The target is a DRBM domain-containing protein from an unclassified Peniophora.

Target sequence: MSEQVPKFSDSIDYIVRLHNYLSRIKQVDKFEWVCSVSGAANNHIHTAQAKLNGEVIAIGTGSARNVAKRLAAYDALSKLEPGQLV

Starting nanobody, numbered sequentially: QVQLVESGGGSVQAGGSLRLSCAASGSIFGFNAMGWYRQAPGKQRELVAAIGLLGSTKYADFVKGRFTISRDNAKNTVYLQMNSLKPEDTAVYYCKARNVSTTRGYREYDYWGQGTQVTVSS

Structure prediction before any mutation:
Amino acid sequence: MSEQVPKFSDSIDYIVRLHNYLSRIKQVDKFEWVCSVSGAANNHIHTAQAKLNGEVIAIGTGSARNVAKRLAAYDALSKLEPGQLV
Amino acid sequence: QVQLVESGGGSVQAGGSLRLSCAASGSIFGFNAMGWYRQAPGKQRELVAAIGLLGSTKYADFVKGRFTISRDNAKNTVYLQMNSLKPEDTAVYYCKARNVSTTRGYREYDYWGQGTQVTVSS
């Protein structure tokens, strides 16, 4: 992969960016988060699924719910925004 | 395993048209945004057009409305309709897909087709 491809950045609010993008394309009403927790009592793994029209389009995992959601939002944006190829 | 198979290249006279196809084998789960790049001899590979999962598009400035990218998700195929072709469009055209894995941090993978030659003679 070219190193010019945008990388995941801790300074970017991908959850807000995803919402803004979905609003621009009028898909917010068809979007939902499905979140779950698994793992041992002192080592929980959070999973966030981004669903659009009932279909999971992106998944993220992490040590906290918002960590998982931010990764899933990044994944969703990489699928929806054609500029992610550049 | 993921494979991208391009077709539709060839030789045409200036002003002519070609339609490129890129079929993706395997699961579309890892194929989100797809697109076309081109590379002429001695030049860097450059974006021609890209299309997102829901059909949003981006075109390079040099396309100027002459090319249209589309996709058929049921067939896992992207198309590039090229009209009003010019000699400067002569290049190898590559299909690209990017996969991103975010379940243990993130990793980005680019998948490229082997390319199809487009030659436009004056």
């Amino acid at each position: 992969m070219s190193e010019q491809v945008p990388k995941f950045s801790d300074s970017i609010d991908y959850i807000v960016r995803l919402h803004n993008y979905l609003s621009r394309i009028k898909q917010v009403d068809k979007f939902e988060w499905v979140c779950s927790v698994s793992g041992a009592a002192n080592n929980h793994i959070h999973t966030a699924q981004a669903k659009l029209n009932g279909e999971v389009i992106a998944i993220g995992t992490g040590s906290a719910r918002n960590v998982a959601k931010r990764l899933a939002a990044y994944d969703a944006l990489s699928k929806l925004e054609p500029g992610q190829l550049v | 395993q993921v494979q991208l198979v391009e077709s539709g290249g060839g030789s045409v006279q200036a002003g002519g048209s070609l339609r490129l196809s890129c079929a993706a084998s395997g699961s579309i789960f890892g194929f989100n945004a797809m697109g076309w790049y081109r590379q002429a001899p001695g030049k860097q590979r450059e974006l021609v057009a890209a299309i997102g999962l829901l059909g949003s598009t981006k075109y390079a400035d040099f396309v100027k409305g002459r090319f249209t990218i589309s996709r058929d998700n049921a067939k896992n195929t992207v198309y590039l309709q090229m009209n009003s072709l010019k000699p400067e469009d002569t290049a190898v055209y590559y299909c690209k897909a990017r996969n991103v894995s975010t379940t243990r941090g993130y990793r980005e993978y680019d998948y490229w087709g082997q390319g199809t030659q487009v030659t436009v003679s004056s």

All structures and binding effects here are model predictions, so experiments might show something different.

## Mutant 1

Q: The nanobody changes S to R at position 56, K to H at 96, T to N at 102 and Y to L at 106. The old residues hydrogen-bond, respectively, to target Y21 and the backbones of L85, I59 and F8. Might this mutant bind more poorly?

A: No; predicted binding is similar, and the starting design remains the parent. N102 adds hydrogen bonds and L106 meets target F8, L71 and Y74, perhaps offsetting the bonds lost at 56, 96 and 106.

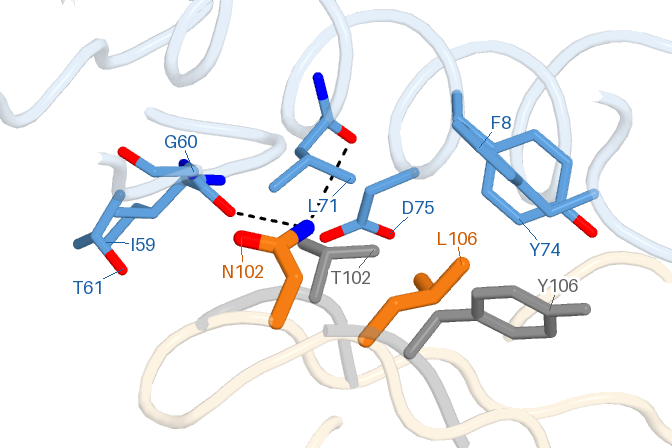
T to N at 102 and Y to L at 106 near target I59 and F8, with old side chains gray, new ones orange and target residues blue. Dashes in these pictures mark polar contacts in a single prediction; the text counts only contacts that most of the models share.

## Mutant 2

Q: G to A at position 52 enlarges a residue that grazes target K79, L80 and P82. Y to F at 106 removes the hydroxyl beside target F8. Is the pair expected to improve, impair or maintain binding?

A: It is predicted to improve binding, and this mutant becomes the parent. A52 rests against target L80 and P82, and F106 against F8, L71 and Y74. Better nonpolar packing at either site could be responsible.

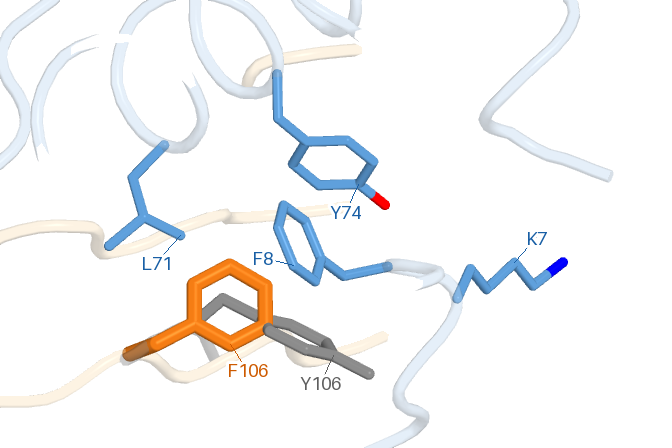
Y to F at 106 beside target F8, L71 and Y74.

## Mutant 3

Q: Next come N to K at position 32, E to N at 108 and D to Y at 110. N32 hydrogen-bonds to target D75 and S78, and E108 to target Y74 and the K7 and F8 backbone. D110 has no steady partner. What's likely to happen?

A: Predicted binding falls sharply, with no reliable bound structure. Disturbing the two hydrogen-bond networks may be the cause.

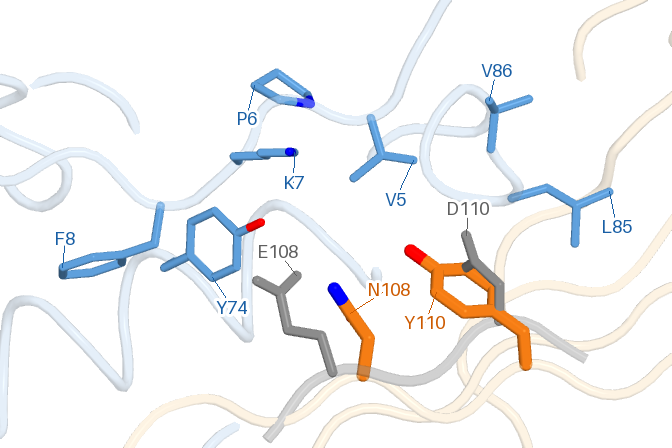
E to N at 108 and D to Y at 110 near target K7, F8 and Y74.

## Mutant 4

Q: Take N to Y at position 32, S to L at 56 and Y to L at 111. N32 bonds to the target helix, S56 bonds to target Y21 and L80, and Y111 makes no lasting contact. What does this do to the interaction?

A: It loosens greatly in the prediction, leaving no trustworthy pose. Tyrosine may fit poorly in asparagine's small polar site.

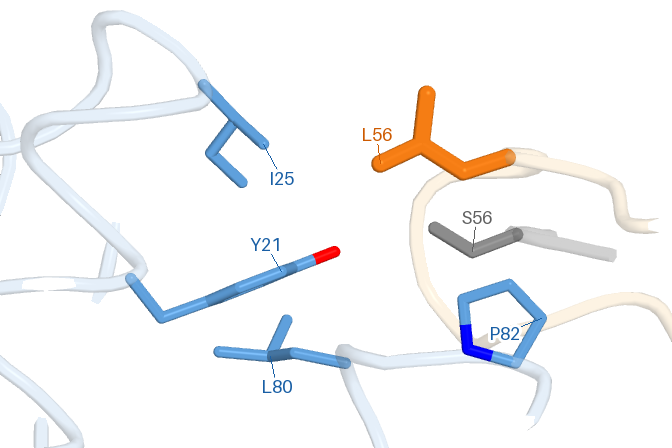
S to L at 56 near target Y21, L80 and P82.

## Mutant 5

Q: This mutant changes S to G at position 56, R to H at 98, S to I at 101 and R to P at 104. S56 bonds to target Y21 and L80, R98 lies against target K7, S101 is unengaged, and R104 brushes target T61. Would this disrupt binding?

A: No, predicted binding improves, making this the parent. G56 bonds to target L80 backbone to backbone, while I101 and P104 make no steady contact. Mostly neutral H98 still touches target K7, plausibly with less repulsion, though its contribution isn't isolated.

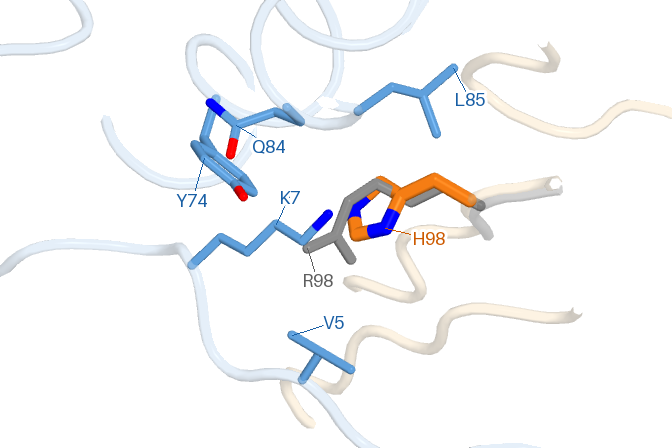
R to H at 98 beside target K7.

## Mutant 6

Q: Consider F to S at position 29, L to A at 53, G to N at 56 and H to F at 98. F29 has no stable contact; the others touch target K79, L80 and K7, respectively. Might binding be poorer?

A: Yes, far poorer binding is expected. No convincing complex emerges, so contacts cannot explain the loss.

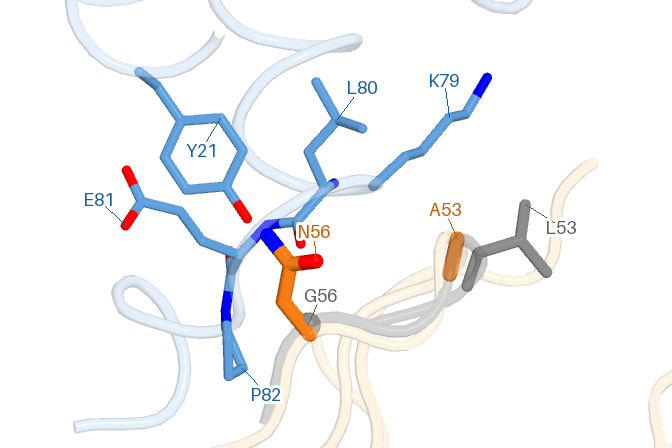
G to N at 56 and L to A at 53, overlaid on the parent's pose near target K79 and L80.

## Mutant 7

Q: L to A at position 53, K to D at 58 and H to R at 98 replace residues touching target K79, V86 and K7, respectively. Is predicted binding improved, impaired or maintained?

A: It is expected to be maintained, and the parent stays. A53 keeps the backbone bond to target K79, apparently without needing a large side chain, and D58 meets target P82. R98 bonds to target V5 and Y74, perhaps balancing its repulsion from K7.

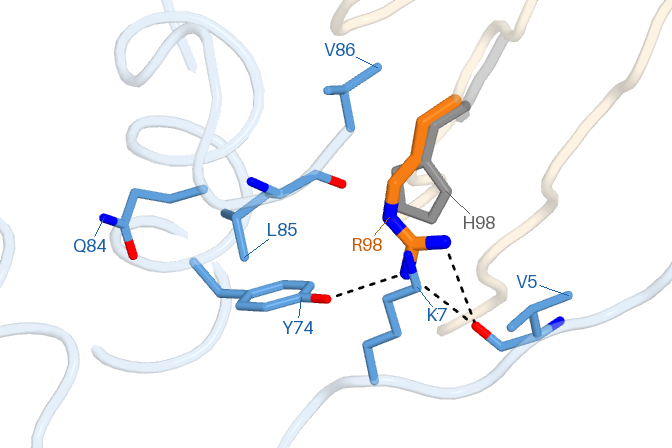
H to R at 98 near target V5, K7 and Y74.

## Mutant 8

Q: Here the substitutions are F to S at position 29, L to F at 53 and F to I at 106. F29 is unengaged, L53 holds target K79, and F106 touches target F8, L71 and Y74. What are they likely to do to binding?

A: They are predicted to enhance it, and all three carry forward. F53 and I106 keep the same partners, and S29 stays unengaged. Nanobody T102 gains a backbone bond to target T61, and framework Y37 reaches target V86, suggesting a subtly better fit overall.

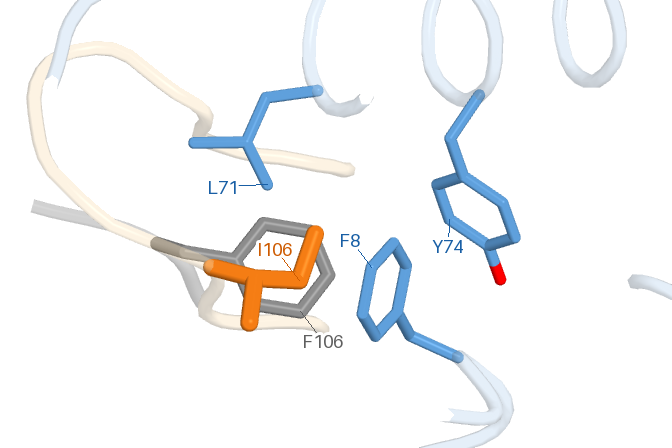
F to I at 106 beside target F8, L71 and Y74.

## Mutant 9

Q: T to Y at position 103 alters a contact with target I59, G60 and T61, and Y to R at 109 alters one with target Q4. What happens to the interaction?

A: It is predicted to loosen. Y103 loses target G60, and although R109 forms a salt bridge with target E3, its neighbors lose backbone bonds to target V5 and E3. That strand pairing may be worth more than the new charge pair.

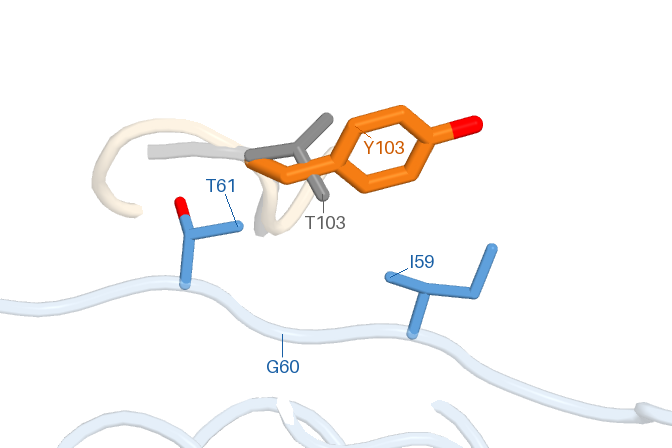
T to Y at 103 beside target I59, G60 and T61.

## Mutant 10

Q: Now come A to I at position 33, M to L at 34, I to T at 51 and G to L at 105. A33 rests on target P82, which I51 only skims. M34 has no steady partner, and G105 grazes target T61 and L71. Would binding be disrupted?

A: Yes, severely, in the model. I33 reaches target S78 and L85, while the other new residues touch little or nothing. Added bulk may shift the nanobody, since T102 loses its backbone bond to target T61.

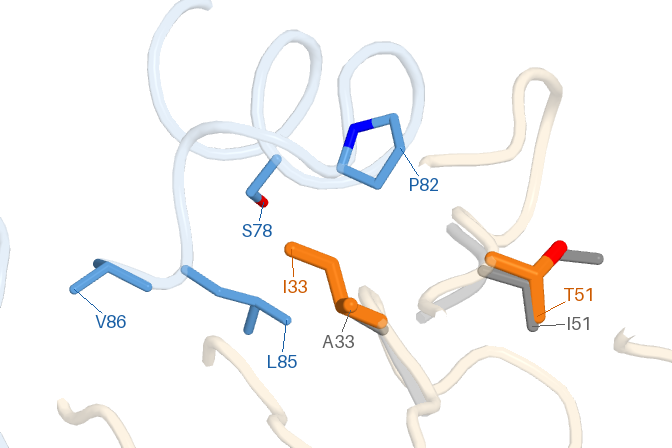
A to I at 33 and I to T at 51 near target S78, P82 and L85.

## Mutant 11

Q: This one combines N to Y at position 32, A to L at 50, G to D at 55 and K to M at 96. N32 bonds to target D75 and S78, A50 touches target P82 and V86, G55 skims target K79, and K96 sits near target K7. Might it bind more poorly?

A: Yes, much poorer binding is expected, without a dependable pose. Every mutant replacing N32 has fared this way, suggesting its bonds matter, though it never changes alone.

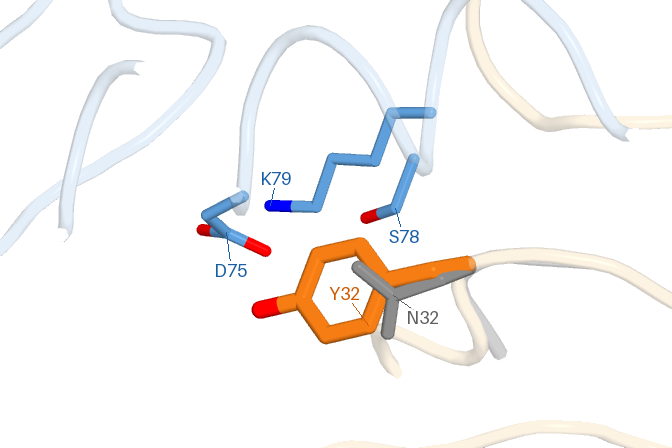
N to Y at 32, overlaid on the parent's pose near target D75, S78 and K79.

## Mutant 12

Q: L to D at position 54 replaces a residue lying against target I57, K79 and L80. G to M at 105 replaces one brushing target T61 and L71. Is this expected to improve, impair or maintain binding?

A: It is predicted to impair binding greatly. D54 keeps only target L80, and M105 finds no steady partner. A carboxylate probably suits this largely nonpolar patch poorly, even with a lysine nearby.

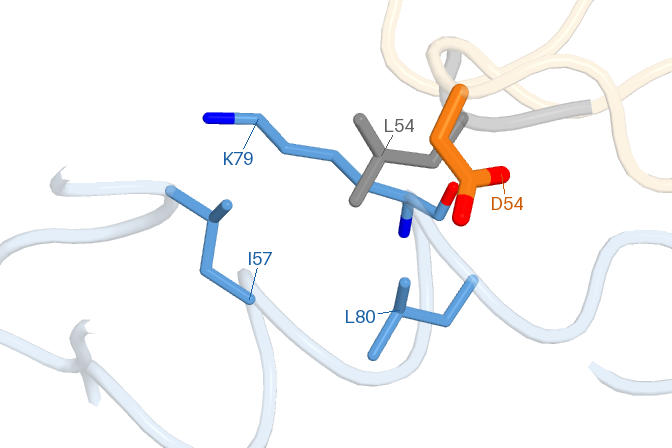
L to D at 54 beside target I57, K79 and L80.

## Mutant 13

Q: Try A to G at position 52, V to T at 100, T to P at 102 and Y to F at 109. A52 nestles against target residues 79 to 82, V100 touches target Y74, T102 bonds to target I59 and T61, and Y109 meets target Q4. What's the likely effect?

A: Predicted binding drops steeply. T100 and F109 keep their partners, but G52 hardly reaches the target, P102 lacks the bond to target I59, and neighboring T103 loses its packing. Either loop could account for the drop.

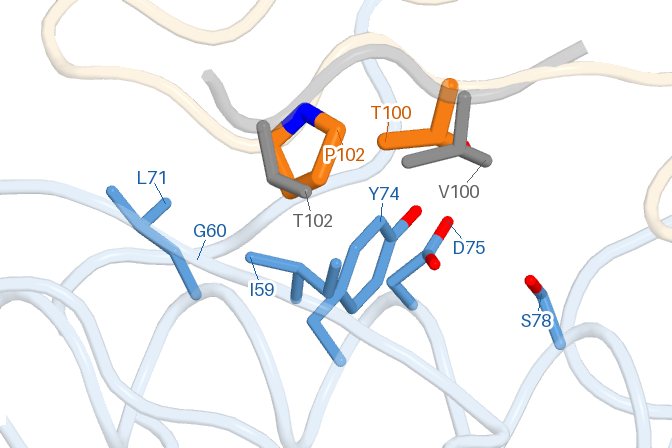
T to P at 102 and V to T at 100 near target I59, L71 and Y74.

## Mutant 14

Q: The substitutions are A to T at position 52, F to W at 53, L to G at 54 and E to P at 108. The first three old residues surround target K79, while E108 bonds to target V5, K7, F8 and Y74. What do they do to the interaction?

A: The modelled interaction loosens greatly. T52 and W53 add contacts, but G54 loses leucine's packing and P108 disengages. Proline has no backbone NH, which may undermine pairing with the target.

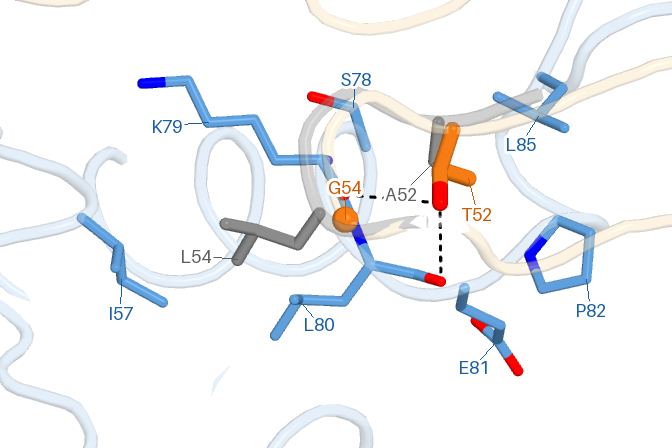
A to T at 52 and L to G at 54 near target I57, K79 and L80.

## Mutant 15

Q: This mutant changes T to L at position 57, R to T at 107, E to L at 108 and Y to Q at 109. T57 and R107 graze target P82 and Q4, E108 holds its hydrogen-bond network, and Y109 leans on target Q4. Would this disrupt binding?

A: No, predicted binding looks undisturbed, and the parent stays. L57, T107 and Q109 touch little or nothing, but L108 still packs against target K7 and Y74. Glutamate's bonds may do little more than repay the cost of shedding water.

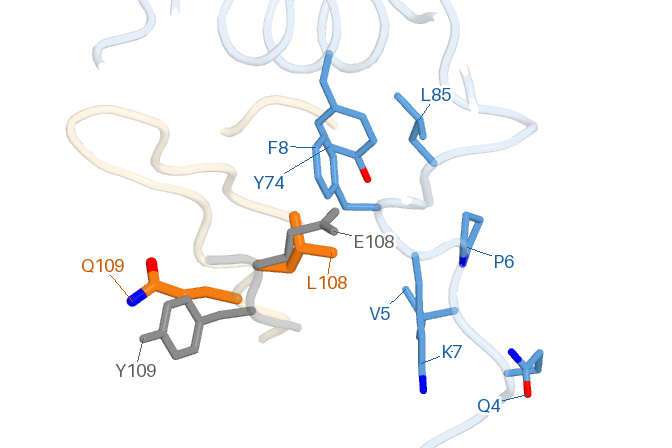
E to L at 108 and Y to Q at 109 near target Q4, K7 and Y74.

## Mutant 16

Q: Consider A to D at position 33, A to E at 52, H to R at 98 and P to R at 104. Both alanines touch target P82, H98 meets target K7, and P104 skims target T61. Might binding be poorer?

A: Yes, far poorer binding is expected, with no credible pose. Both arginines appear in earlier parents, so suspicion falls on the acids placed in snug alanine sites.

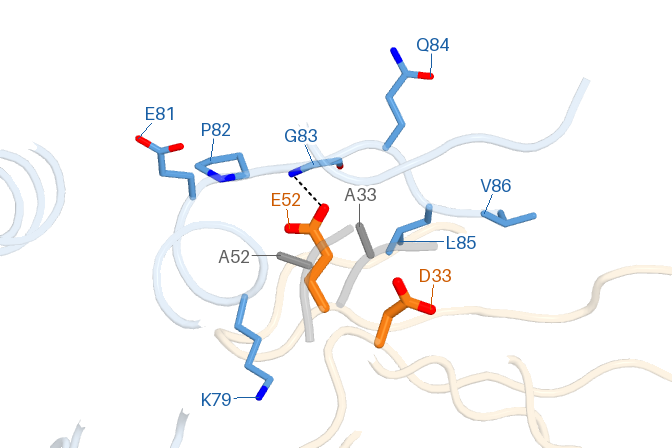
A to E at 52 and A to D at 33 near target E81 and P82.

## What the predictions favor

Mutant 8 is the best design, with far better predicted binding than the start. It combines the substitutions of mutants 2, 5 and 8: S29, A52, F53, G56, H98, I101, P104 and I106.

Final sequence: QVQLVESGGGSVQAGGSLRLSCAASGSISGFNAMGWYRQAPGKQRELVAAIAFLGGTKYADFVKGRFTISRDNAKNTVYLQMNSLKPEDTAVYYCKAHNVITTPGIREYDYWGQGTQVTVSS

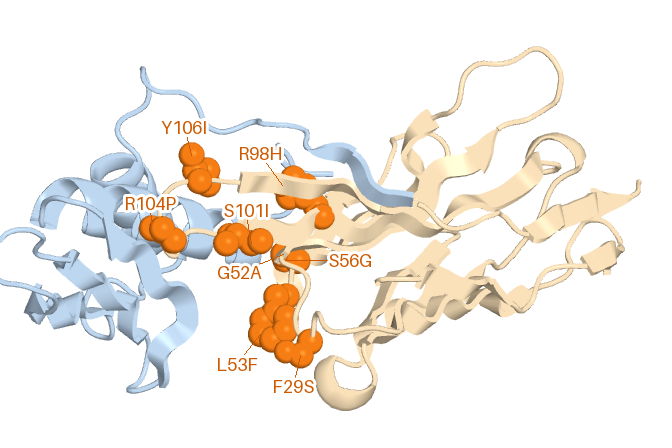
The final complex, with the target pale blue, the nanobody pale orange and side chains that differ from the start as orange spheres.

Because substitutions come in groups, individual preferences are inferences. Around target residues 75 to 82, the predictions favor a hydrogen-bonding asparagine at nanobody position 32, alanines at 33, 50 and 52, and a hydrophobic leucine at 54. Position 53 bonds through its backbone and accepts different sizes.

In CDR3, they favor threonines at 102 and 103 along target I59 to T61, a nonpolar residue at 106 against target F8, L71 and Y74, and perhaps histidine at 98 beside target K7. Position 108 accepts glutamate or leucine.

They discourage acids at 33, 52 or 54, glycine at 52 or 54, proline at 102 or 108, and trading backbone pairing with the target's N-terminal strand for a salt bridge.